Researcher: The target is a bacterial CoA protein activase: MTDKVFQESLQKIENSDPKDFPKIKKEILKRFSEIKFEKKEVPKVGLIGEIYTVCDPTVNFEIEKKLGNMGIEVHREMSLSYHLKKKIFFTDFFIQRKIKPYLESTVGGHGRDAIYEMLKYIKKGFDGIIHLLPAMCMPEVTVRPILEKLHLESGIPFLSISIDEEVAEAGVNTRIEAFVDVVKNYYKNKHLKK

The starting nanobody is: QVQLQESGGGLVQAGGSLRLSCAASGSISRAYYMGWYRQAPGKEREFVAAITSSGRTNYADSVKGRFTISRDNAKNTVYLQMNSLKPEDTAVYYCAVNPVTISGEDYWGQGTQVTVSS

Here is the predicted structure of the unmutated complex.
Amino acid sequence: MTDKVFQESLQKIENSDPKDFPKIKKEILKRFSEIKFEKKEVPKVGLIGEIYTVCDPTVNFEIEKKLGNMGIEVHREMSLSYHLKKKIFFTDFFIQRKIKPYLESTVGGHGRDAIYEMLKYIKKGFDGIIHLLPAMCMPEVTVRPILEKLHLESGIPFLSISIDEEVAEAGVNTRIEAFVDVVKNYYKNKHLKK
Amino acid sequence: QVQLQESGGGLVQAGGSLRLSCAASGSISRAYYMGWYRQAPGKEREFVAAITSSGRTNYADSVKGRFTISRDNAKNTVYLQMNSLKPEDTAVYYCAVNPVTISGEDYWGQGTQVTVSS
């Protein structure tokens, strides 16, 4: 349902005069608002890592769609949030002292974003974290041990995937599917405390 | 520590079949991910097949329809039934197991040689 509306909306934009984009935007937003859905309490997973790998569905094998189809609510930061965090990271360390216990030395700004985002998702009570990076991305490889420490301290399910190391989409899919099993077990155990 | 015991490799004629086994033991309550990779001489290790504890399977395109992965959750053992083998399937086959609590690090077996003669 949602996928069909999305594809039809893309086609409508491609076939339109740019002058009509404000009108087309309203029509598309209205069509999405008319989609009926069931309200469900579902596990929440944060998607963190290298911005192109996280945000580009061609690069990450449509991971958000796959997680959603398996009953997972997926969250990630947009580029505006990344830009704001990057500015704060480089210009005022006193404001960012909350992450200092986990990051004693400067890594690339992208690496600090992953730590901050994971801490945020842990605080919000998320049920899992997926860390995506291309192979040979030194900032993300460098912060992986810190993210692992956060996982061990909080108990939140954590999966780190180097996309280029998983040469086939099928291998990546299986790791994601296995991780969803872990997340669902974690979620159930958390909600059995009645 | 997790220990992996692979078996079932060997020499086979083209068109033949082999069944690989990999048993995981040690400090592991359940392996949520079990899979097979292979590495031919001079090539990078490549994905072959994998299965989750819930039974979902995925295959590389080069082996779909010929290979079948299965598992016994009680024994933490994964199997790879390889049918209609081709010389191109010649490689060292590695078992990989992930207990899923972890930052992406797999436990790997020592590998078993599969050689398909033409």

Modeller: Every structure and binding outcome here is a computed prediction, not a measurement.

Researcher: Binder Asn58 hydrogen-bonds to target Thr174 and Glu177, Ile102 grazes target His151, and Ser103 hydrogen-bonds to target Glu148. Does Asn58Ser/Ile102Met/Ser103Lys make the binder less sticky?

Modeller: Yes, it is predicted to be far less sticky, with no reliable placement on the target. Serine may be too short to reach Asn58's partners, though any of the edits could contribute.

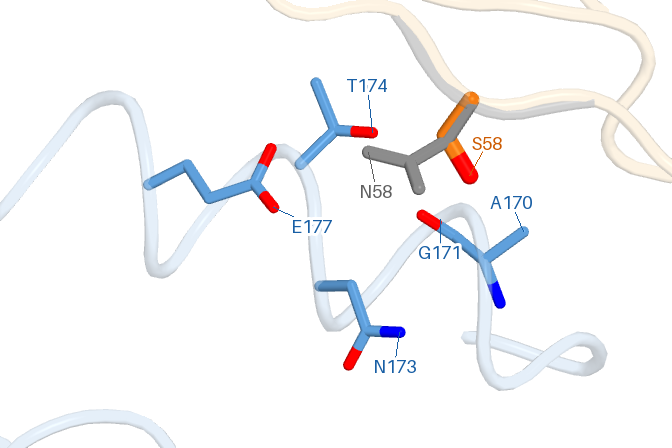
Asn58Ser is overlaid on the baseline pose near Thr174 and Glu177, with the old side chain gray, the new orange and target residues blue. Throughout, dashed lines are the polar contacts of just the one model drawn; the text counts only contacts that most of the models share.

Researcher: Binder Arg56 and Asn58 both meet target Glu177, while Asp106 forms a salt bridge with target Arg175. Is Arg56His/Asn58Val/Asp106Glu a gain, a loss or neutral?

Modeller: A large predicted loss, with the pose uncertain. Valine's side chain cannot hydrogen-bond and histidine is mostly uncharged, so both may suit the acidic Glu177 poorly.

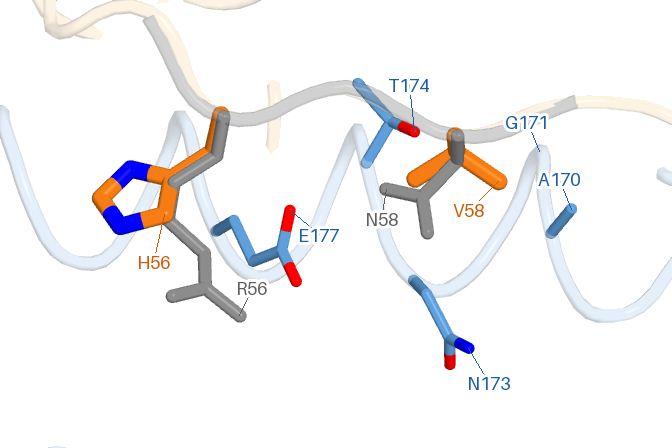
Asn58Val and Arg56His are overlaid on the baseline pose near target Thr174 and Glu177.

Researcher: Binder Tyr33 rests against target Thr174 and Arg175, and Ala50 against that same threonine. Does Tyr33Asp/Ala50Asn weaken or strengthen the grip?

Modeller: It greatly weakens the predicted grip, and no convincing complex emerges. Aspartate probably forfeits the ring's packing, while asparagine may crowd a space that fits alanine.

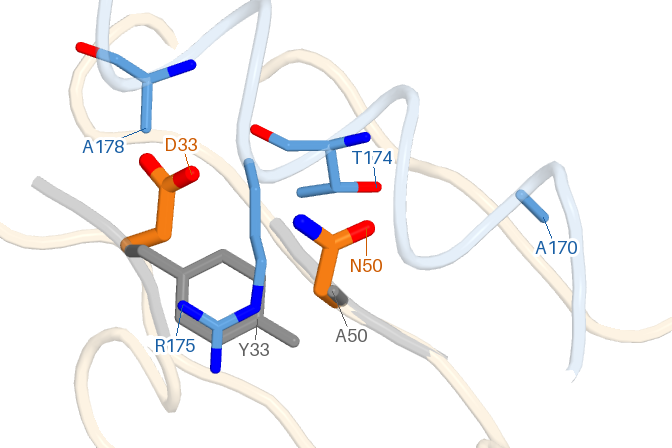
Tyr33Asp and Ala50Asn are overlaid on the baseline pose near target Thr174 and Arg175.

Researcher: Binder Thr52 contacts target Glu177 and Ala178, Asn58 bonds to that glutamate, and Gly104 skims target Ser160. Would Thr52Tyr/Asn58Ser/Gly104Glu outcompete the baseline?

Modeller: No, it is expected to lose badly. Its contacts are unresolved, but tyrosine may be too bulky against the target helix, and position 58 is shortened again.

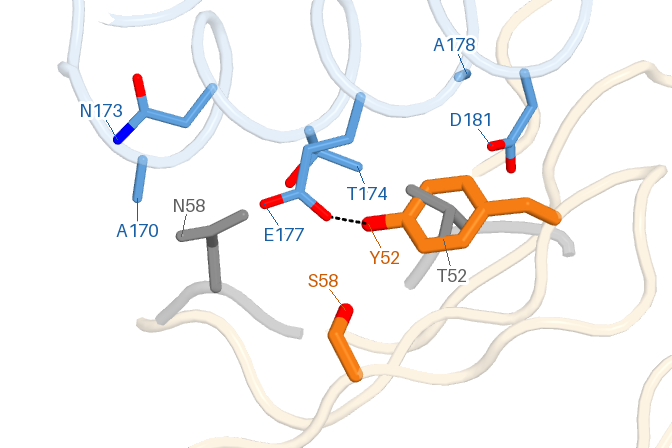
Thr52Tyr and Asn58Ser appear with target Thr174, Glu177 and Ala178.

Researcher: Binder Ser54 hydrogen-bonds to target Asp181, a helical turn beyond Asn58's partner Glu177. Assume Ser54Arg/Asn58Asp is introduced. Is binding predicted to drop?

Modeller: Yes, it is predicted to drop steeply, leaving no dependable pose. Aspartate lacks asparagine's side-chain hydrogen-bond donor and may repel Glu177.

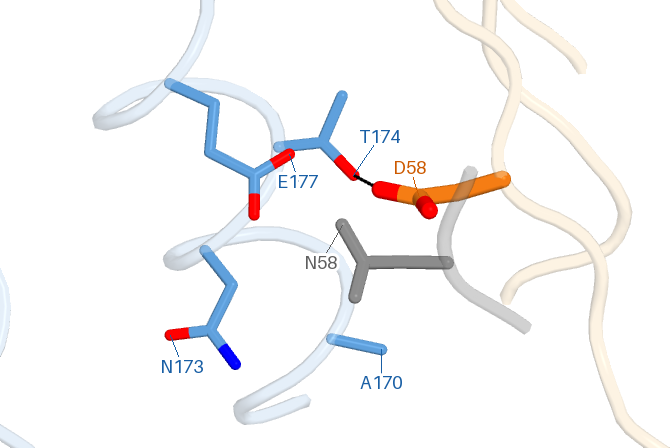
Asn58Asp appears with target Thr174 and Glu177.

Researcher: Binder Arg56 and Asn58 touch target Glu177, and Ser103 touches target Glu148 and Phe158. What does Arg56Gly/Asn58Val/Ser103Tyr do to complex formation?

Modeller: It is predicted to be strongly disfavoured. The geometry is unclear, but glycine and valine plausibly strip the CDR2 loop of polar support. Tyrosine's own effect cannot be separated.

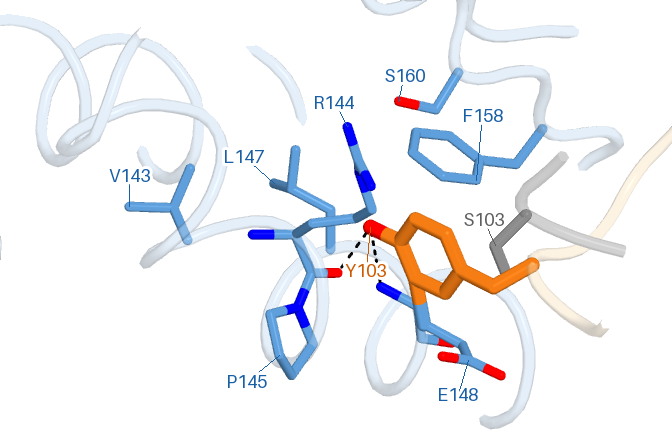
Ser103Tyr appears with target Arg144, Glu148 and Phe158.

Researcher: Binder Tyr32 leans on target Val182, and Arg56 on target Glu177. Is the Tyr32Gln/Arg56Thr mutant less sticky?

Modeller: Yes, less sticky in the prediction, though the drop is milder than the earlier ones. Its placement is doubtful. Losing a ring beside valine or a positive charge beside glutamate could be responsible.

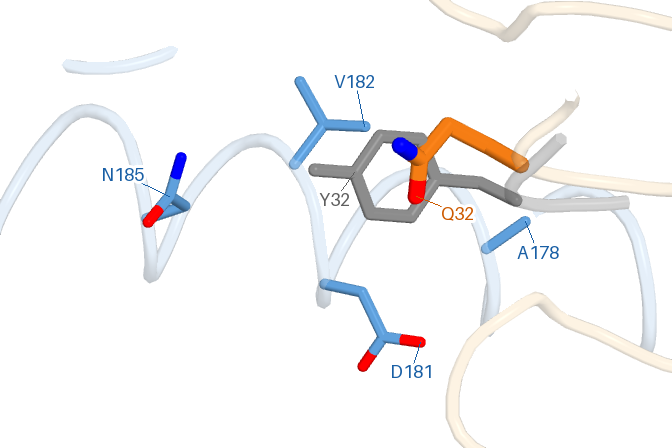
Tyr32Gln appears with target Asp181, Val182 and Asn185.

Researcher: Binder Arg56 lies along target Glu177, and Asn58 nestles against target Ala170 and Thr174. Label Arg56Asn/Asn58Tyr as gain, loss or neutral.

Modeller: A large computed loss, without a trustworthy bound arrangement. Tyrosine probably cannot reproduce the compact amide's hydrogen bonds, and arginine's charge is gone too.

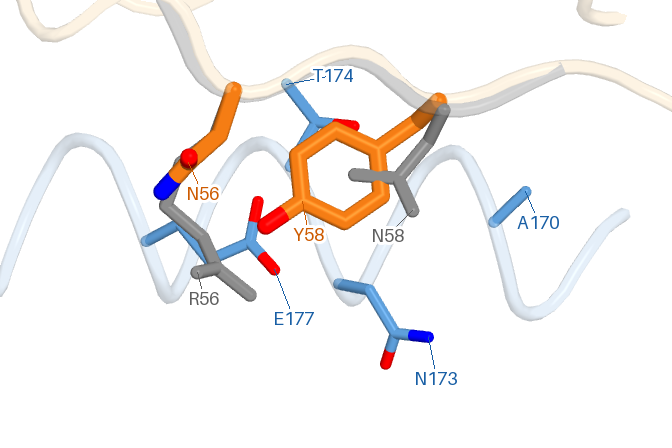
Asn58Tyr and Arg56Asn are overlaid on the baseline pose near target Ala170, Thr174 and Glu177.

Researcher: Binder Tyr32 contacts target Val182, Asn58 bonds to target Thr174 and Glu177, and Asn98 brushes target Arg175. Does Tyr32Arg/Asn58Asp/Asn98Leu tighten or loosen the grip?

Modeller: The modelled grip is much looser, with no settled pose. An acid beside Glu177 is again a suspect, though the other edits may share the blame.

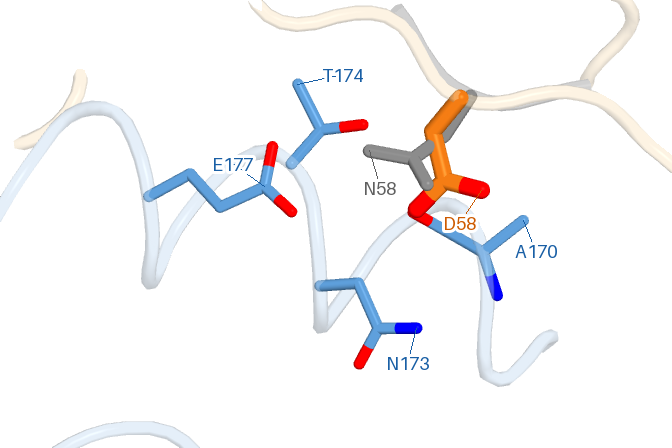
Asn58Asp is shown beside target Ala170, Thr174 and Glu177.

Researcher: Binder Tyr32 sits against target Val182 and Tyr33 against target Arg175, which Gly104 only grazes. Would Tyr32Trp/Tyr33Arg/Gly104Arg outcompete the baseline?

Modeller: No, it is predicted to fall far behind and cannot be placed reliably. The new arginines may repel Arg175, and Tyr33's aromatic packing is presumably lost again.

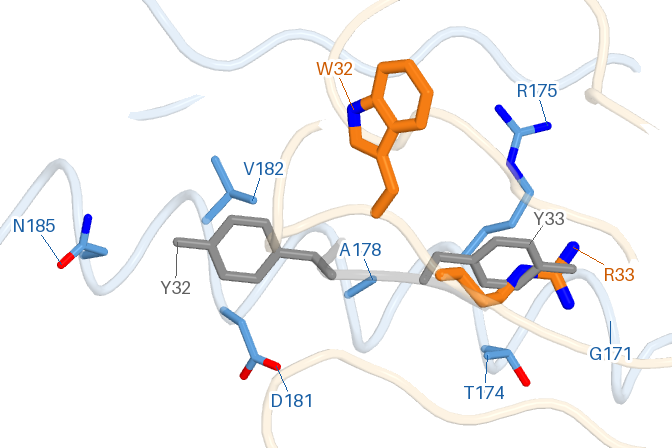
Tyr33Arg and Tyr32Trp appear with target Thr174, Arg175 and Val182.

Researcher: Binder Ser53 just reaches target Asp181, and Gly104 skims target Leu159, Ser160 and Arg175. With Ser53Trp/Gly104Trp, is binding predicted to drop?

Modeller: No, it is predicted to rise sharply, and this mutant becomes the baseline. Trp53 makes a backbone hydrogen bond with Asp181, and Trp104 lies against target Arg144, Glu148, Phe158 and Ser160. Binder Ser54 adds a backbone bond to Asp181 and Tyr33 reaches target Ala178, while Ser103 stops packing against Glu148. The tryptophans may seat CDR2 better and bury more surface, but neither is tested alone.

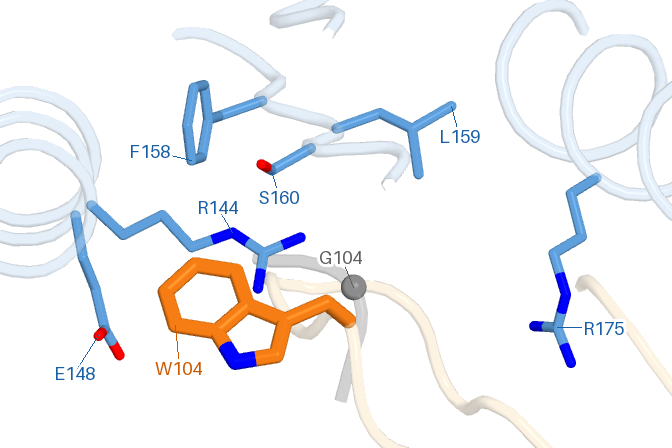
Gly104Trp appears with target Arg144, Glu148, Phe158 and Ser160.

Researcher: Now binder Ala31 has no steady partner, Ile102 brushes target Glu148, His151 and Phe158, and Trp104 covers the patch you describe. How does Ala31Gly/Ile102Pro/Trp104Gly affect complex formation?

Modeller: It is predicted to be favoured, making this the baseline, with Trp53 retained. Pro102 packs against the residues isoleucine only brushed, Gly31 grazes target Val182, and Gly104 has no lasting contact. Binder Arg30, Val100 and Thr101 gain packing with target Asn185, Ala178 and His151 respectively, while Tyr32 lets go of target Asp181, Val182 and Asn185. Proline may stiffen CDR3 into a shape that fits, and in this combination Trp104 is dispensable.

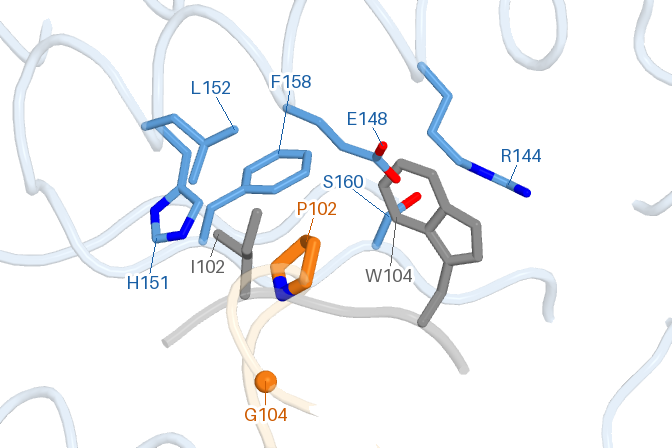
Ile102Pro and Trp104Gly appear with target Glu148, His151 and Phe158.

Researcher: Binder Asn58 still bonds to target Thr174 and Glu177, and Ser103 now lightly touches target His151 and Leu152. Does Asn58Asp/Ser103Thr reduce stickiness?

Modeller: Yes, predicted stickiness falls greatly. Asp58 keeps the Thr174 bond but loses Glu177, consistent with a missing donor and charge repulsion. Thr103 settles against Leu152, yet binder Thr101 and Pro102 lose their packing with His151, and binder Arg56 nears the similarly charged target Lys184. Either edit could be costly.

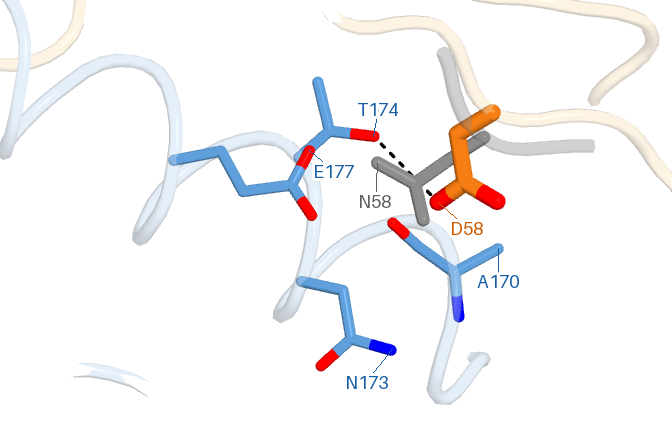
Asn58Asp appears with target Asn173, Thr174 and Glu177.

Researcher: Binder Val100 nests among target Ala178, Phe179 and Val182, while Ser103 skims target His151 and Leu152. Is Val100Leu/Ser103His a gain, a loss or neutral?

Modeller: A large predicted loss. Leu100 retains only Ala178, and binder Thr101 loses its packing with His151. New hydrogen bonds from His103 to target Glu148 and from Tyr33 to target Arg175 apparently do not compensate. The hydrophobic patch may fit compact valine better than the longer leucine.

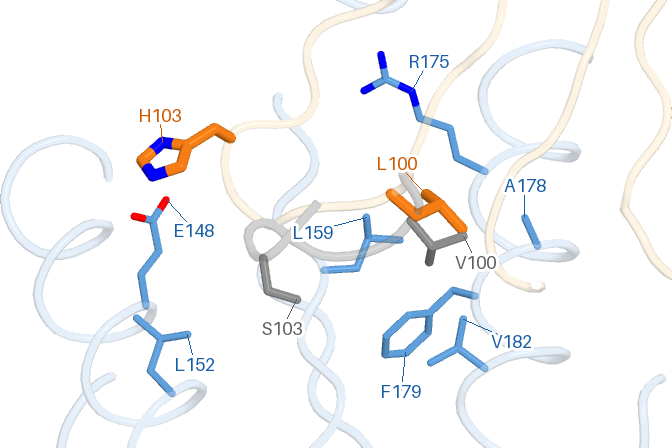
Val100Leu and Ser103His appear with target Glu148, Ala178, Phe179 and Val182.

Researcher: Binder Gly31 grazes target Val182, and Ser54 bonds to target Asp181 through backbone and side chain. Does Gly31Val/Ser54Leu weaken or strengthen the grip?

Modeller: It severely weakens the computed grip. Val31 finds no steady partner, and Leu54 meets Asp181 without hydrogen bonds, probably a poor trade beside a carboxylate. Binder Arg30, Tyr33 and Arg56 also lose packing with target Asn185, Ala178 and Met70 respectively.

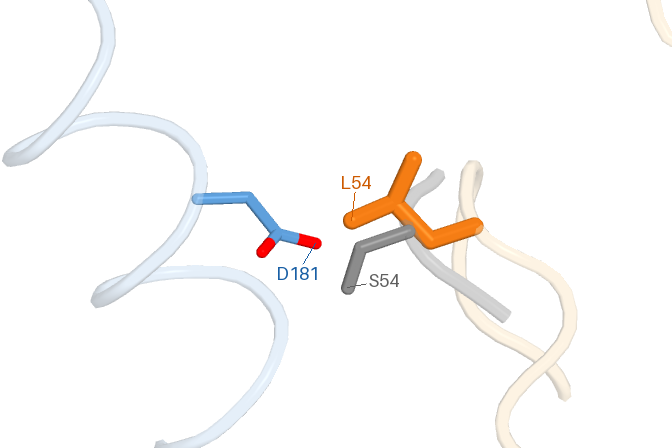
Ser54Leu appears with target Asp181.

Researcher: Binder Gly31 and Trp53 only brush target Val182 and Asp181 respectively, while Asn58 holds target Thr174 and Glu177. Would Gly31Ala/Trp53Ser/Asn58Asp outcompete the baseline?

Modeller: No, it is expected to lose heavily, with no credible pose. The Asn58Asp mutant that keeps Gly31 and Trp53 still has one, hinting that they help stabilise the complex, though their light contacts do not explain how.

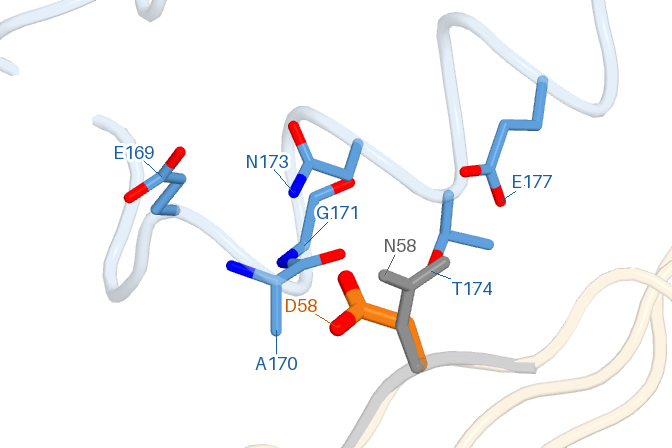
Asn58Asp is overlaid on the baseline pose near target Ala170, Thr174 and Glu177.

Researcher: Which design is best overall?

Modeller: The one carrying Ala31Gly/Ser53Trp/Ile102Pro, predicted to bind far better than the start: QVQLQESGGGLVQAGGSLRLSCAASGSISRGYYMGWYRQAPGKEREFVAAITWSGRTNYADSVKGRFTISRDNAKNTVYLQMNSLKPEDTAVYYCAVNPVTPSGEDYWGQGTQVTVSS

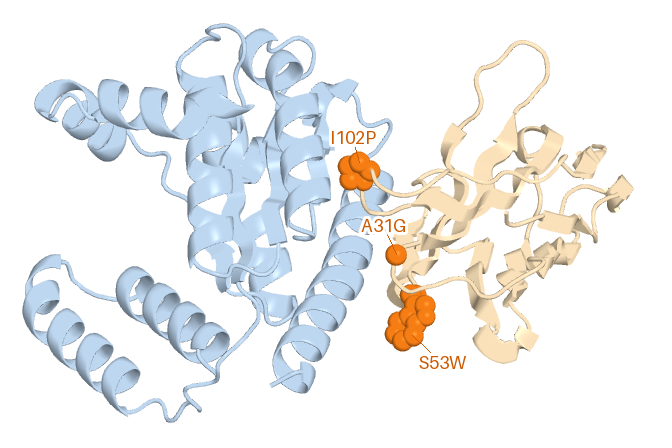
The final complex shows the target in pale blue and the binder in pale orange, with orange spheres marking side chains changed by Ala31Gly/Ser53Trp/Ile102Pro.

Researcher: What does this target want from a binder?

Modeller: The predictions favour small hydrogen-bond donors facing its acidic helix: binder Asn58 for target Thr174 and Glu177, and Ser54 for target Asp181. Along that helix they favour the binder's aromatic Tyr33, small Ala50 and Thr52, long Arg30 and Arg56, and compact, hydrophobic Val100. Binder Thr101 and Pro102 cover the patch around target His151 and Phe158, while Gly31 and Trp53 may help indirectly.

Because edits always come in groups, individual effects remain inferences. Still, the predictions argue against replacing Asn58, putting a charge at binder position 33, lengthening Val100, or trading Ser54's hydroxyl for bulk.